Biochemist: The target is an HTH merR-type domain-containing protein from Bacillales, possibly just one domain of it: MYTIKQVSTLTRLSIDTIRYYEKIGLLPNIKRLPNKHRVFTQADMDRLQMITCMKKANLSLEEVKLYLGIAETSKMTPEMIAGMLQQKEKVKNQMAQLQTVLDFIDEKLAEGTWLKRKV

The starting minibinder is: MSLEEQMEEVIELIKELLRKALKEGNKEKAATAGQLLYLAYMSPPDEESIKFLRERYERVARS

Here is the predicted structure of the unmutated complex.
């Protein structure tokens, strides 16, 4: 469950854009807490990611609505599964490289030196 | 042509396939094209990703 501010941070959409998508029906059935604040589910987040993708591709509002209706009943194709697994491996490799940078930073902070030179 | 430009070209092909499928009411092509479009935007512009997407685009476009 996410607040609108958390959604805005995670999706990189402005709060005004998220409100607009709700108003025009792209993001239906958003629940509210007793204090009237919006609460978003993971399904809402997935839908926002898809809307962002389609808008980045310059699809019209009507095209986006039509596609979302199709996507809600569609299974992931074998092609998509293969592509997602490939991207997962690339992300894992990036995380490993970033971990190396973190380890370097931690080492330098512990030593207080920039680069060790062997004599 | 840069890898970034090649990826943009592939994205445009997939986008137009999606638009055509939506206009024609071809739900199966639209679902596949939309999934490929999403995959393209999450993929880095490298040779492996471009080749994968282009091959899958061509297969869907012919079906």
């Amino acid at each position: 469950m996410y607040t609108i501010k958390q959604v805005s941070t995670l999706t990189r959409l402005s709060i005004d854009t998220i409100r607009y998508y709700e108003k025009i029906g792209l993001l239906p059935n958003i629940k509210r807490l007793p204090n009237k604040h919006r609460v978003f589910t993971q399904a809402d987040m997935d839908r926002l990611q898809m809307i962002t993708c389609m808008k980045k591709a310059n699809l019209s509002l009507e095209e986006v609505k039509l596609y979302l209706g199709i996507a809600e009943t569609s299974k992931m194709t074998p092609e998509m599964i293969a592509g997602m697994l490939q991207q997962k491996e690339k992300v894992k490799n990036q995380m490993a490289q970033l971990q190396t940078v973190l380890d370097f930073i931690d080492e330098k902070l512990a030593e207080g030196t920039w680069l060790k030179r062997k004599v | 042509m840069s890898l970034e430009e090649q990826m943009e070209e592939v994205i445009e092909l997939i986008k137009e396939l999606l638009r055509k499928a939506l206009k024609e009411g071809n739900k199966e092509k639209a679902a596949t094209a939309g999934q490929l479009l999403y995959l393209a935007y999450m993929s880095p512009p490298d040779e492996e990703s471009i080749k994968f997407l282009r091959e899958r685009y061509e297969r869907v476009a012919r079906s």

Structural biologist: All structures and binding effects here are computed estimates that would need confirming by experiment.

Biochemist: The binder's loop residue D46 forms a salt bridge with target K90. Should D46W be avoided?

Structural biologist: Yes, predicted binding drops. Tryptophan lies against target K90, V91 and Q94, but that apparently cannot replace the charge pair and the nearby hydrogen bonds lost to target Q86 and Q87.

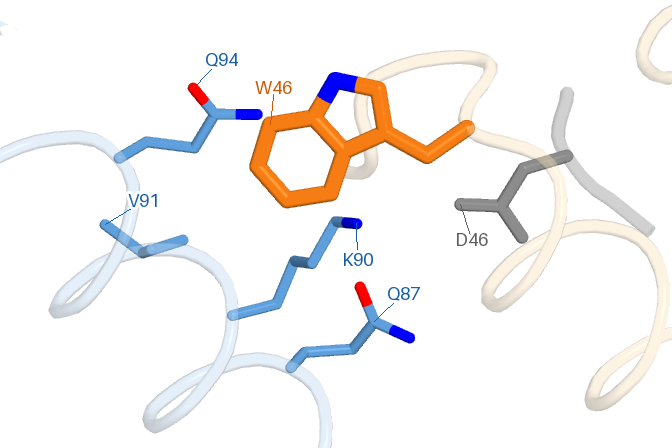
D46W near target Q87, K90, V91 and Q94, with the old side chain gray, the new one orange and target residues blue. Throughout, dashed lines are the polar contacts of just the one model drawn; a bond that most other predictions lack is treated as absent in the text.

Biochemist: Binder L22 packs against target E63, L66 and Y67, G34 grazes M54 and Y67, and Q35 hydrogen-bonds to K75 and T77. Does L22A/G34A/Q35F improve complementarity?

Structural biologist: No, modelled binding worsens sharply. A22 keeps only target Y67, A34 adds little, and F35 trades hydrogen bonds for packing on target M80, G83 and M84. Either loss could be responsible.

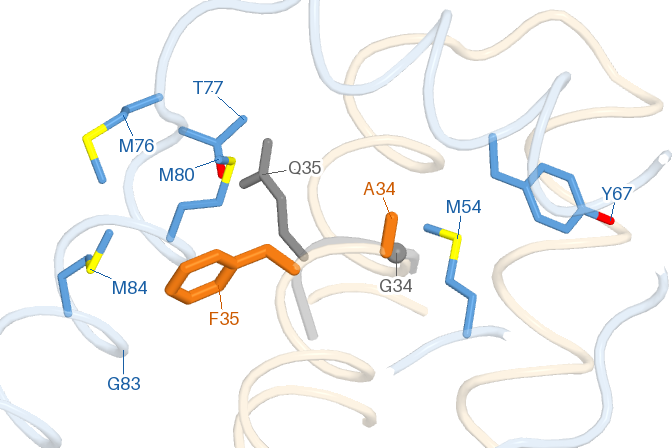
Q35F and G34A near target M54, Y67, T77 and M80.

Biochemist: Binder K15 rests on target A57 and L59, L22 on E63, L66 and Y67, and E48 pairs with K90. With K15P/L22R/E48Q, would binding suffer?

Structural biologist: Yes, badly, in the prediction, which finds no reliable pose. Proline may disrupt the first helix, while arginine brings charge into a largely hydrophobic contact.

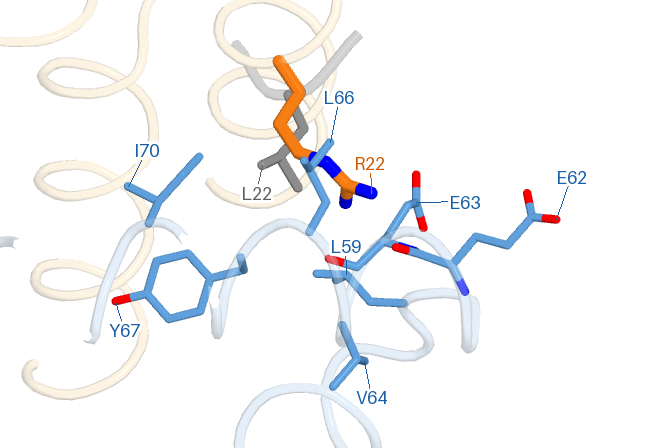
L22R, laid onto the earlier pose, near target E63, L66 and Y67.

Biochemist: Binder T32 brushes target T77, Q35 hydrogen-bonds to K75 and T77, and S43 to Q87. What would you expect from T32V/Q35E/S43N?

Structural biologist: Stronger binding, probably, and this becomes the parent sequence. V32 packs against target T77 and E79, E35 keeps the hydrogen bonds to T77, and N43 makes only light contact. Binder M42 also reaches target Q49. The added packing may help, though no mutation is isolated.

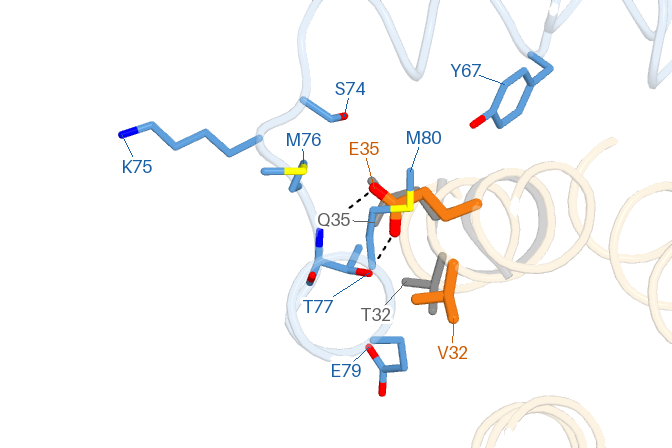
Q35E and T32V near target T77, E79 and M80.

Biochemist: Given that contact between binder M42 and target Q49, is binding better after M42N, or not?

Structural biologist: It's predicted to be worse. Asparagine finds no steady partner and the pose shifts, pulling binder K27 off target I70 and V32 off T77 and E79. Methionine's reach may help seat the second helix.

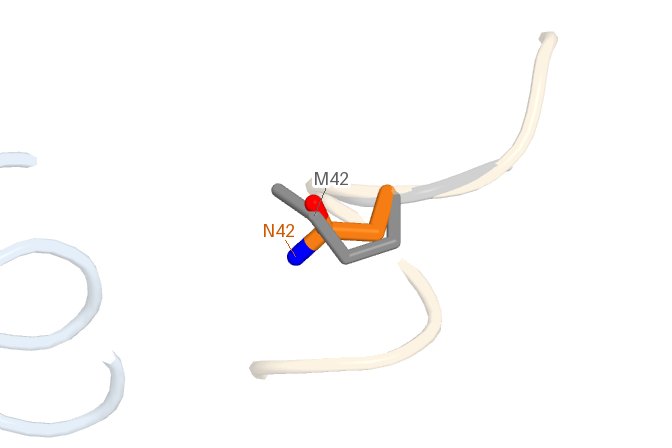
M42N, with the old binder laid onto the new pose and no target residue close enough to draw.

Biochemist: In that helix, A31 and G34 both skim target Y67, while Y38 packs against M50 and M80. Should A31V/G34P/Y38F be avoided?

Structural biologist: Yes, computed binding falls. V31 reaches target A71, P34 meets M50, M54 and Y67, and F38 meets C53 and M80. But binder L37 loses target M54 and A57, perhaps because proline distorts the helix.

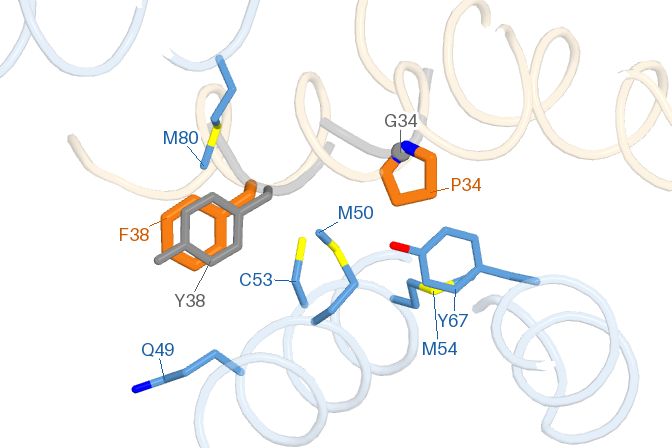
Y38F and G34P near target M50, C53, M54, Y67 and M80.

Biochemist: Does Y38L alone improve the fit against target M50 and M80?

Structural biologist: No, predicted binding worsens. Leucine keeps both and adds target C53, but binder M42 loses target Q49. Hydrophobicity alone seems insufficient; tyrosine's ring or hydroxyl may matter.

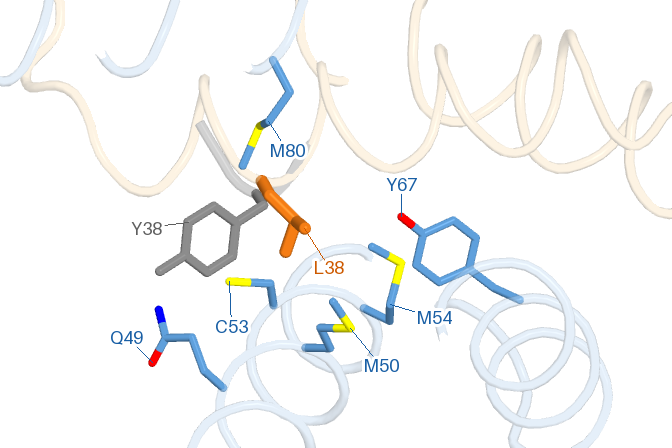
Y38L near target Q49, M50, C53 and M80.

Biochemist: Binder A30 lightly touches target Y67 and I70, M42 meets Q49, and D46 pairs with K90. Would binding suffer with A30R/M42S/D46E?

Structural biologist: Yes, the modelled loss is large. R30 hydrogen-bonds to the backbone of target L66, but S42 and E46 have no steady partners. The pose shifts, shedding contacts as with M42N, so shortening residue 42 may contribute.

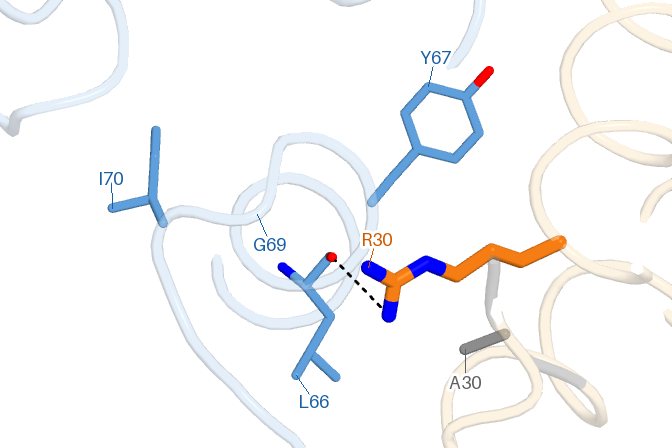
A30R near target L66, Y67 and I70.

Biochemist: Binder A31 only just reaches target Y67, I70 and T77. What would you expect from A31L?

Structural biologist: Expect stronger binding; it joins the parent sequence. Leucine nestles against target I70, A71, S74 and M80, probably filling space that alanine leaves empty. As a lone mutation, it earns the credit.

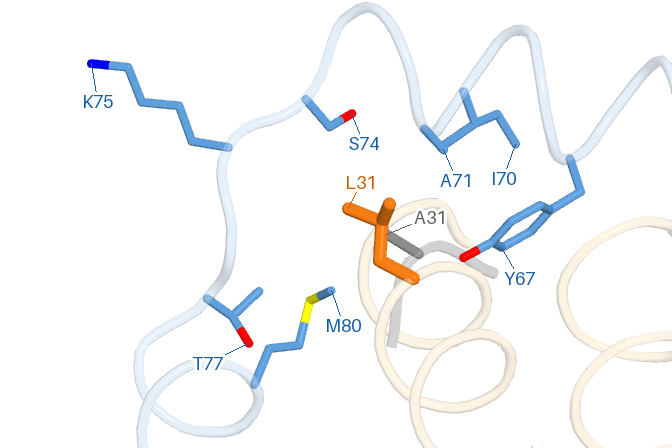
A31L near target I70, A71, S74 and M80.

Biochemist: Binder A30 skims target Y67 and I70, Y41 lies on C53, K56 and A57, and R59 pairs with E79. Is binding better after A30L/Y41Q/R59H?

Structural biologist: No, it's computed to be far worse. L30 packs against target Y67 and I70, but binder L18 and L22 lose Y67 and L31 loses I70, suggesting crowding. Q41 holds only target C53, and H59 gives up the salt bridge.

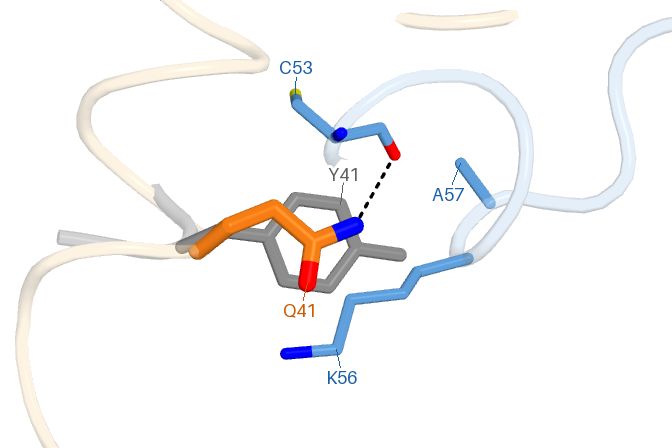
Y41Q near target C53, K56 and A57.

Biochemist: Binder K27 touches target I70, L31 sits among I70, A71, S74 and M80, and E35 now rests on M80 and M84. Should K27R/L31K/E35Q be avoided?

Structural biologist: Yes, predicted binding drops steeply. R27 keeps target I70 and Q35 hydrogen-bonds to T77, but K31 retains only I70. Lysine in this largely nonpolar site is the likeliest cause.

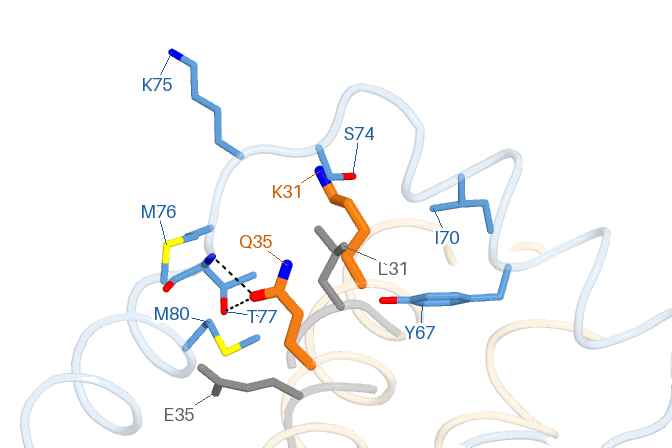
E35Q and L31K near target I70, S74, T77 and M80.

Biochemist: Binder G34 grazes target M50 and Y67, Y38 contacts M50 and M84, and N43 now hydrogen-bonds to Q87 and K90. Does G34A/Y38I/N43K improve complementarity?

Structural biologist: No, computed binding is much worse, with no trustworthy pose. Isoleucine may be a poor substitute for the ring, and K43 could repel target K90.

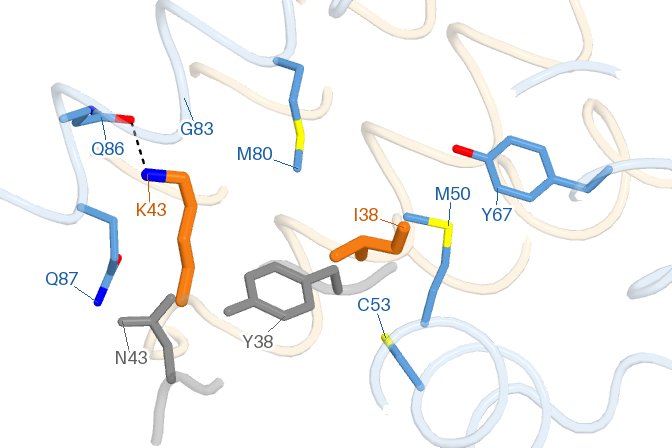
Y38I and N43K near target M50, M80 and Q87.

Biochemist: Binder K15 contacts target A57 and L59, L22 covers E63, L66 and Y67, and Y38 meets M50 and M84. Would K15H/L22I/Y38I hurt binding?

Structural biologist: Yes, severely by prediction, and the placement is again uncertain. Isoleucine branches close to the backbone, which may suit neither helical site.

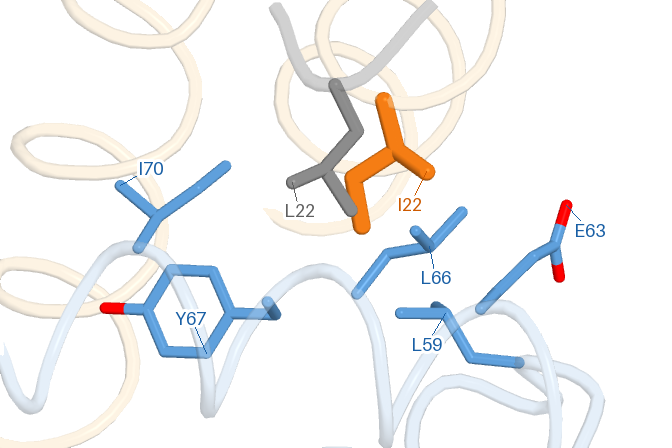
L22I near target E63, L66 and Y67.

Biochemist: With binder L22 on that same patch, E28 on target T77, and L31 against I70, A71, S74 and M80, what would you expect from L22F/E28F/L31I?

Structural biologist: Weaker binding, likely. F22 adds target I70, but F28 has no stable contact and I31 loses target S74 and M80. Binder L18 also leaves target L59. Leucine's shape may suit position 31 better.

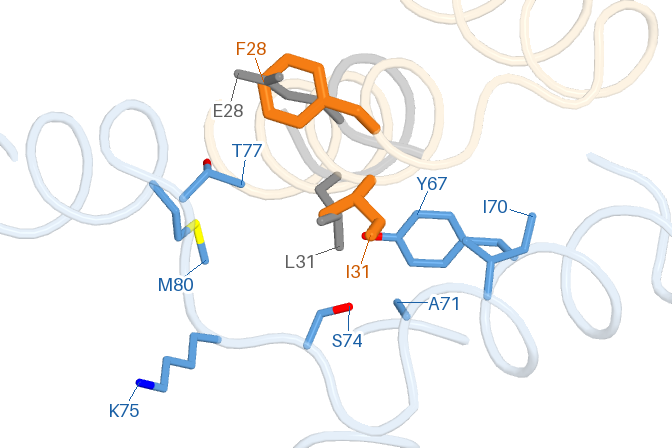
L31I and E28F near target I70, A71, S74, T77 and M80.

Biochemist: Binder L3 has no steady target contact, E48 now just brushes target K90, and S49 hydrogen-bonds to it. Is binding better after L3F/E48S/S49N?

Structural biologist: Better, yes, in the model, making this the parent sequence. S48 hydrogen-bonds to target K90, and N49 to both Q86 and K90. That polar network is a plausible reason, although F3, still without a target contact, could act indirectly.

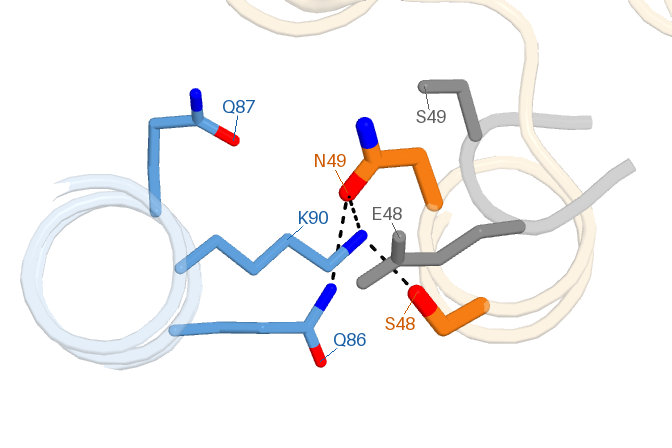
S49N and E48S near target Q86, Q87 and K90.

Biochemist: Binder L18 packs against target L59 and Y67, L37 against M54 and A57, and D46 pairs with K90. Should L18I/L37K/D46E be avoided?

Structural biologist: Yes, predicted binding plunges and no convincing pose emerges. Putting lysine against a hydrophobic patch may be especially costly.

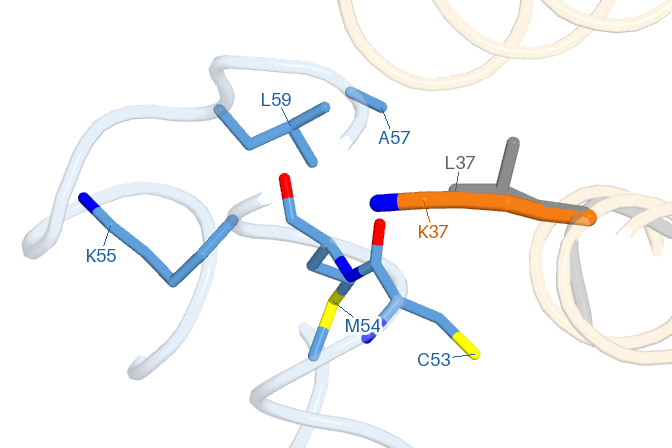
L37K, laid onto the earlier pose, near target M54, A57 and L59.

Biochemist: Binder L18 touches target L59 and Y67, Y38 touches M50 and M80, and N43 touches Q87. Does L18V/Y38H/N43S improve the fit?

Structural biologist: No, modelled binding is far weaker. V18 scarcely reaches target M54 and L59, H38 swaps M80 for C53, and S43 only grazes Q87. The smaller side chains probably leave gaps.

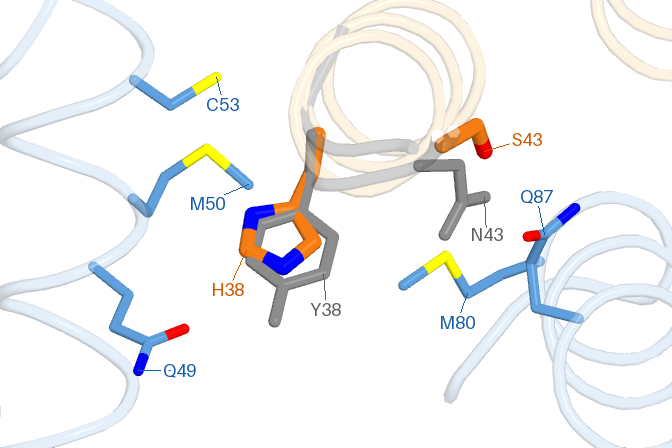
Y38H and N43S near target M50, C53, M80 and Q87.

Biochemist: Binder L18 and L37 cover target M54, A57, L59 and Y67 between them, and D46 holds K90. Would binding suffer with L18Q/L37F/D46H?

Structural biologist: Yes, greatly, by prediction, leaving no dependable pose. Glutamine makes a hydrophobic contact polar, phenylalanine may be too bulky, and histidine removes the negative charge; their effects can't be separated.

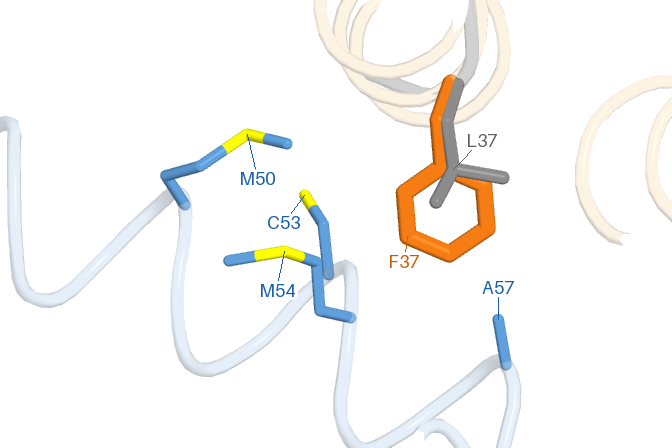
L37F, laid onto the earlier pose, near target M50, C53, M54 and A57.

Biochemist: Which design is best overall?

Structural biologist: The one carrying L3F/A31L/T32V/Q35E/S43N/E48S/S49N. It has a confidently modelled interface and is predicted to bind far better than the start: MSFEEQMEEVIELIKELLRKALKEGNKEKALVAGELLYLAYMNPPDESNIKFLRERYERVARS

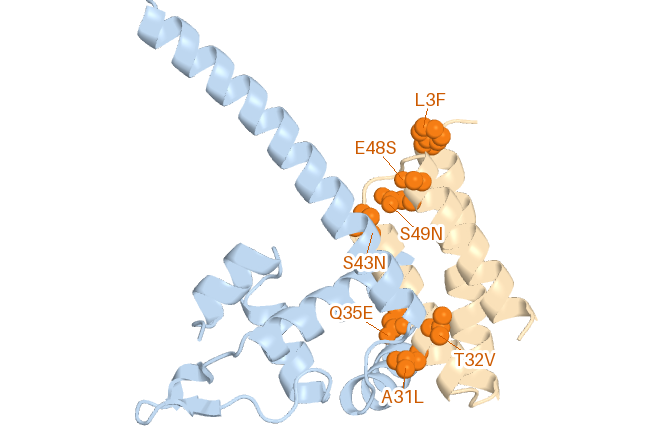
The final complex, with the target pale blue, the binder pale orange and side chains that differ from the start as orange spheres.

Biochemist: So what does this target want from a binder?

Structural biologist: The predictions favor a hydrophobic center. Binder leucines 18, 22 and 37 cover target M54, A57, L59, L66 and Y67, while Y38 meets target M50 and M80, and Y41 lies along C53, K56 and A57. The clearest evidence, from single mutations, supports binder L31 beside target A71 and S74, along with Y38, M42 and D46.

Around that center, they favor polar partners: binder E35 for target T77, R19 for target E63, and D46, S48 and N49 for target K90, with N49 also reaching Q86.

They disfavor shortening binder M42 or replacing Y38 or D46. More tentatively, since these mutations come in groups, avoid helical prolines, bulk at binder positions 30 and 34, and charged, smaller or beta-branched replacements for the interface leucines. A new contact seems worthwhile only if the existing ones survive.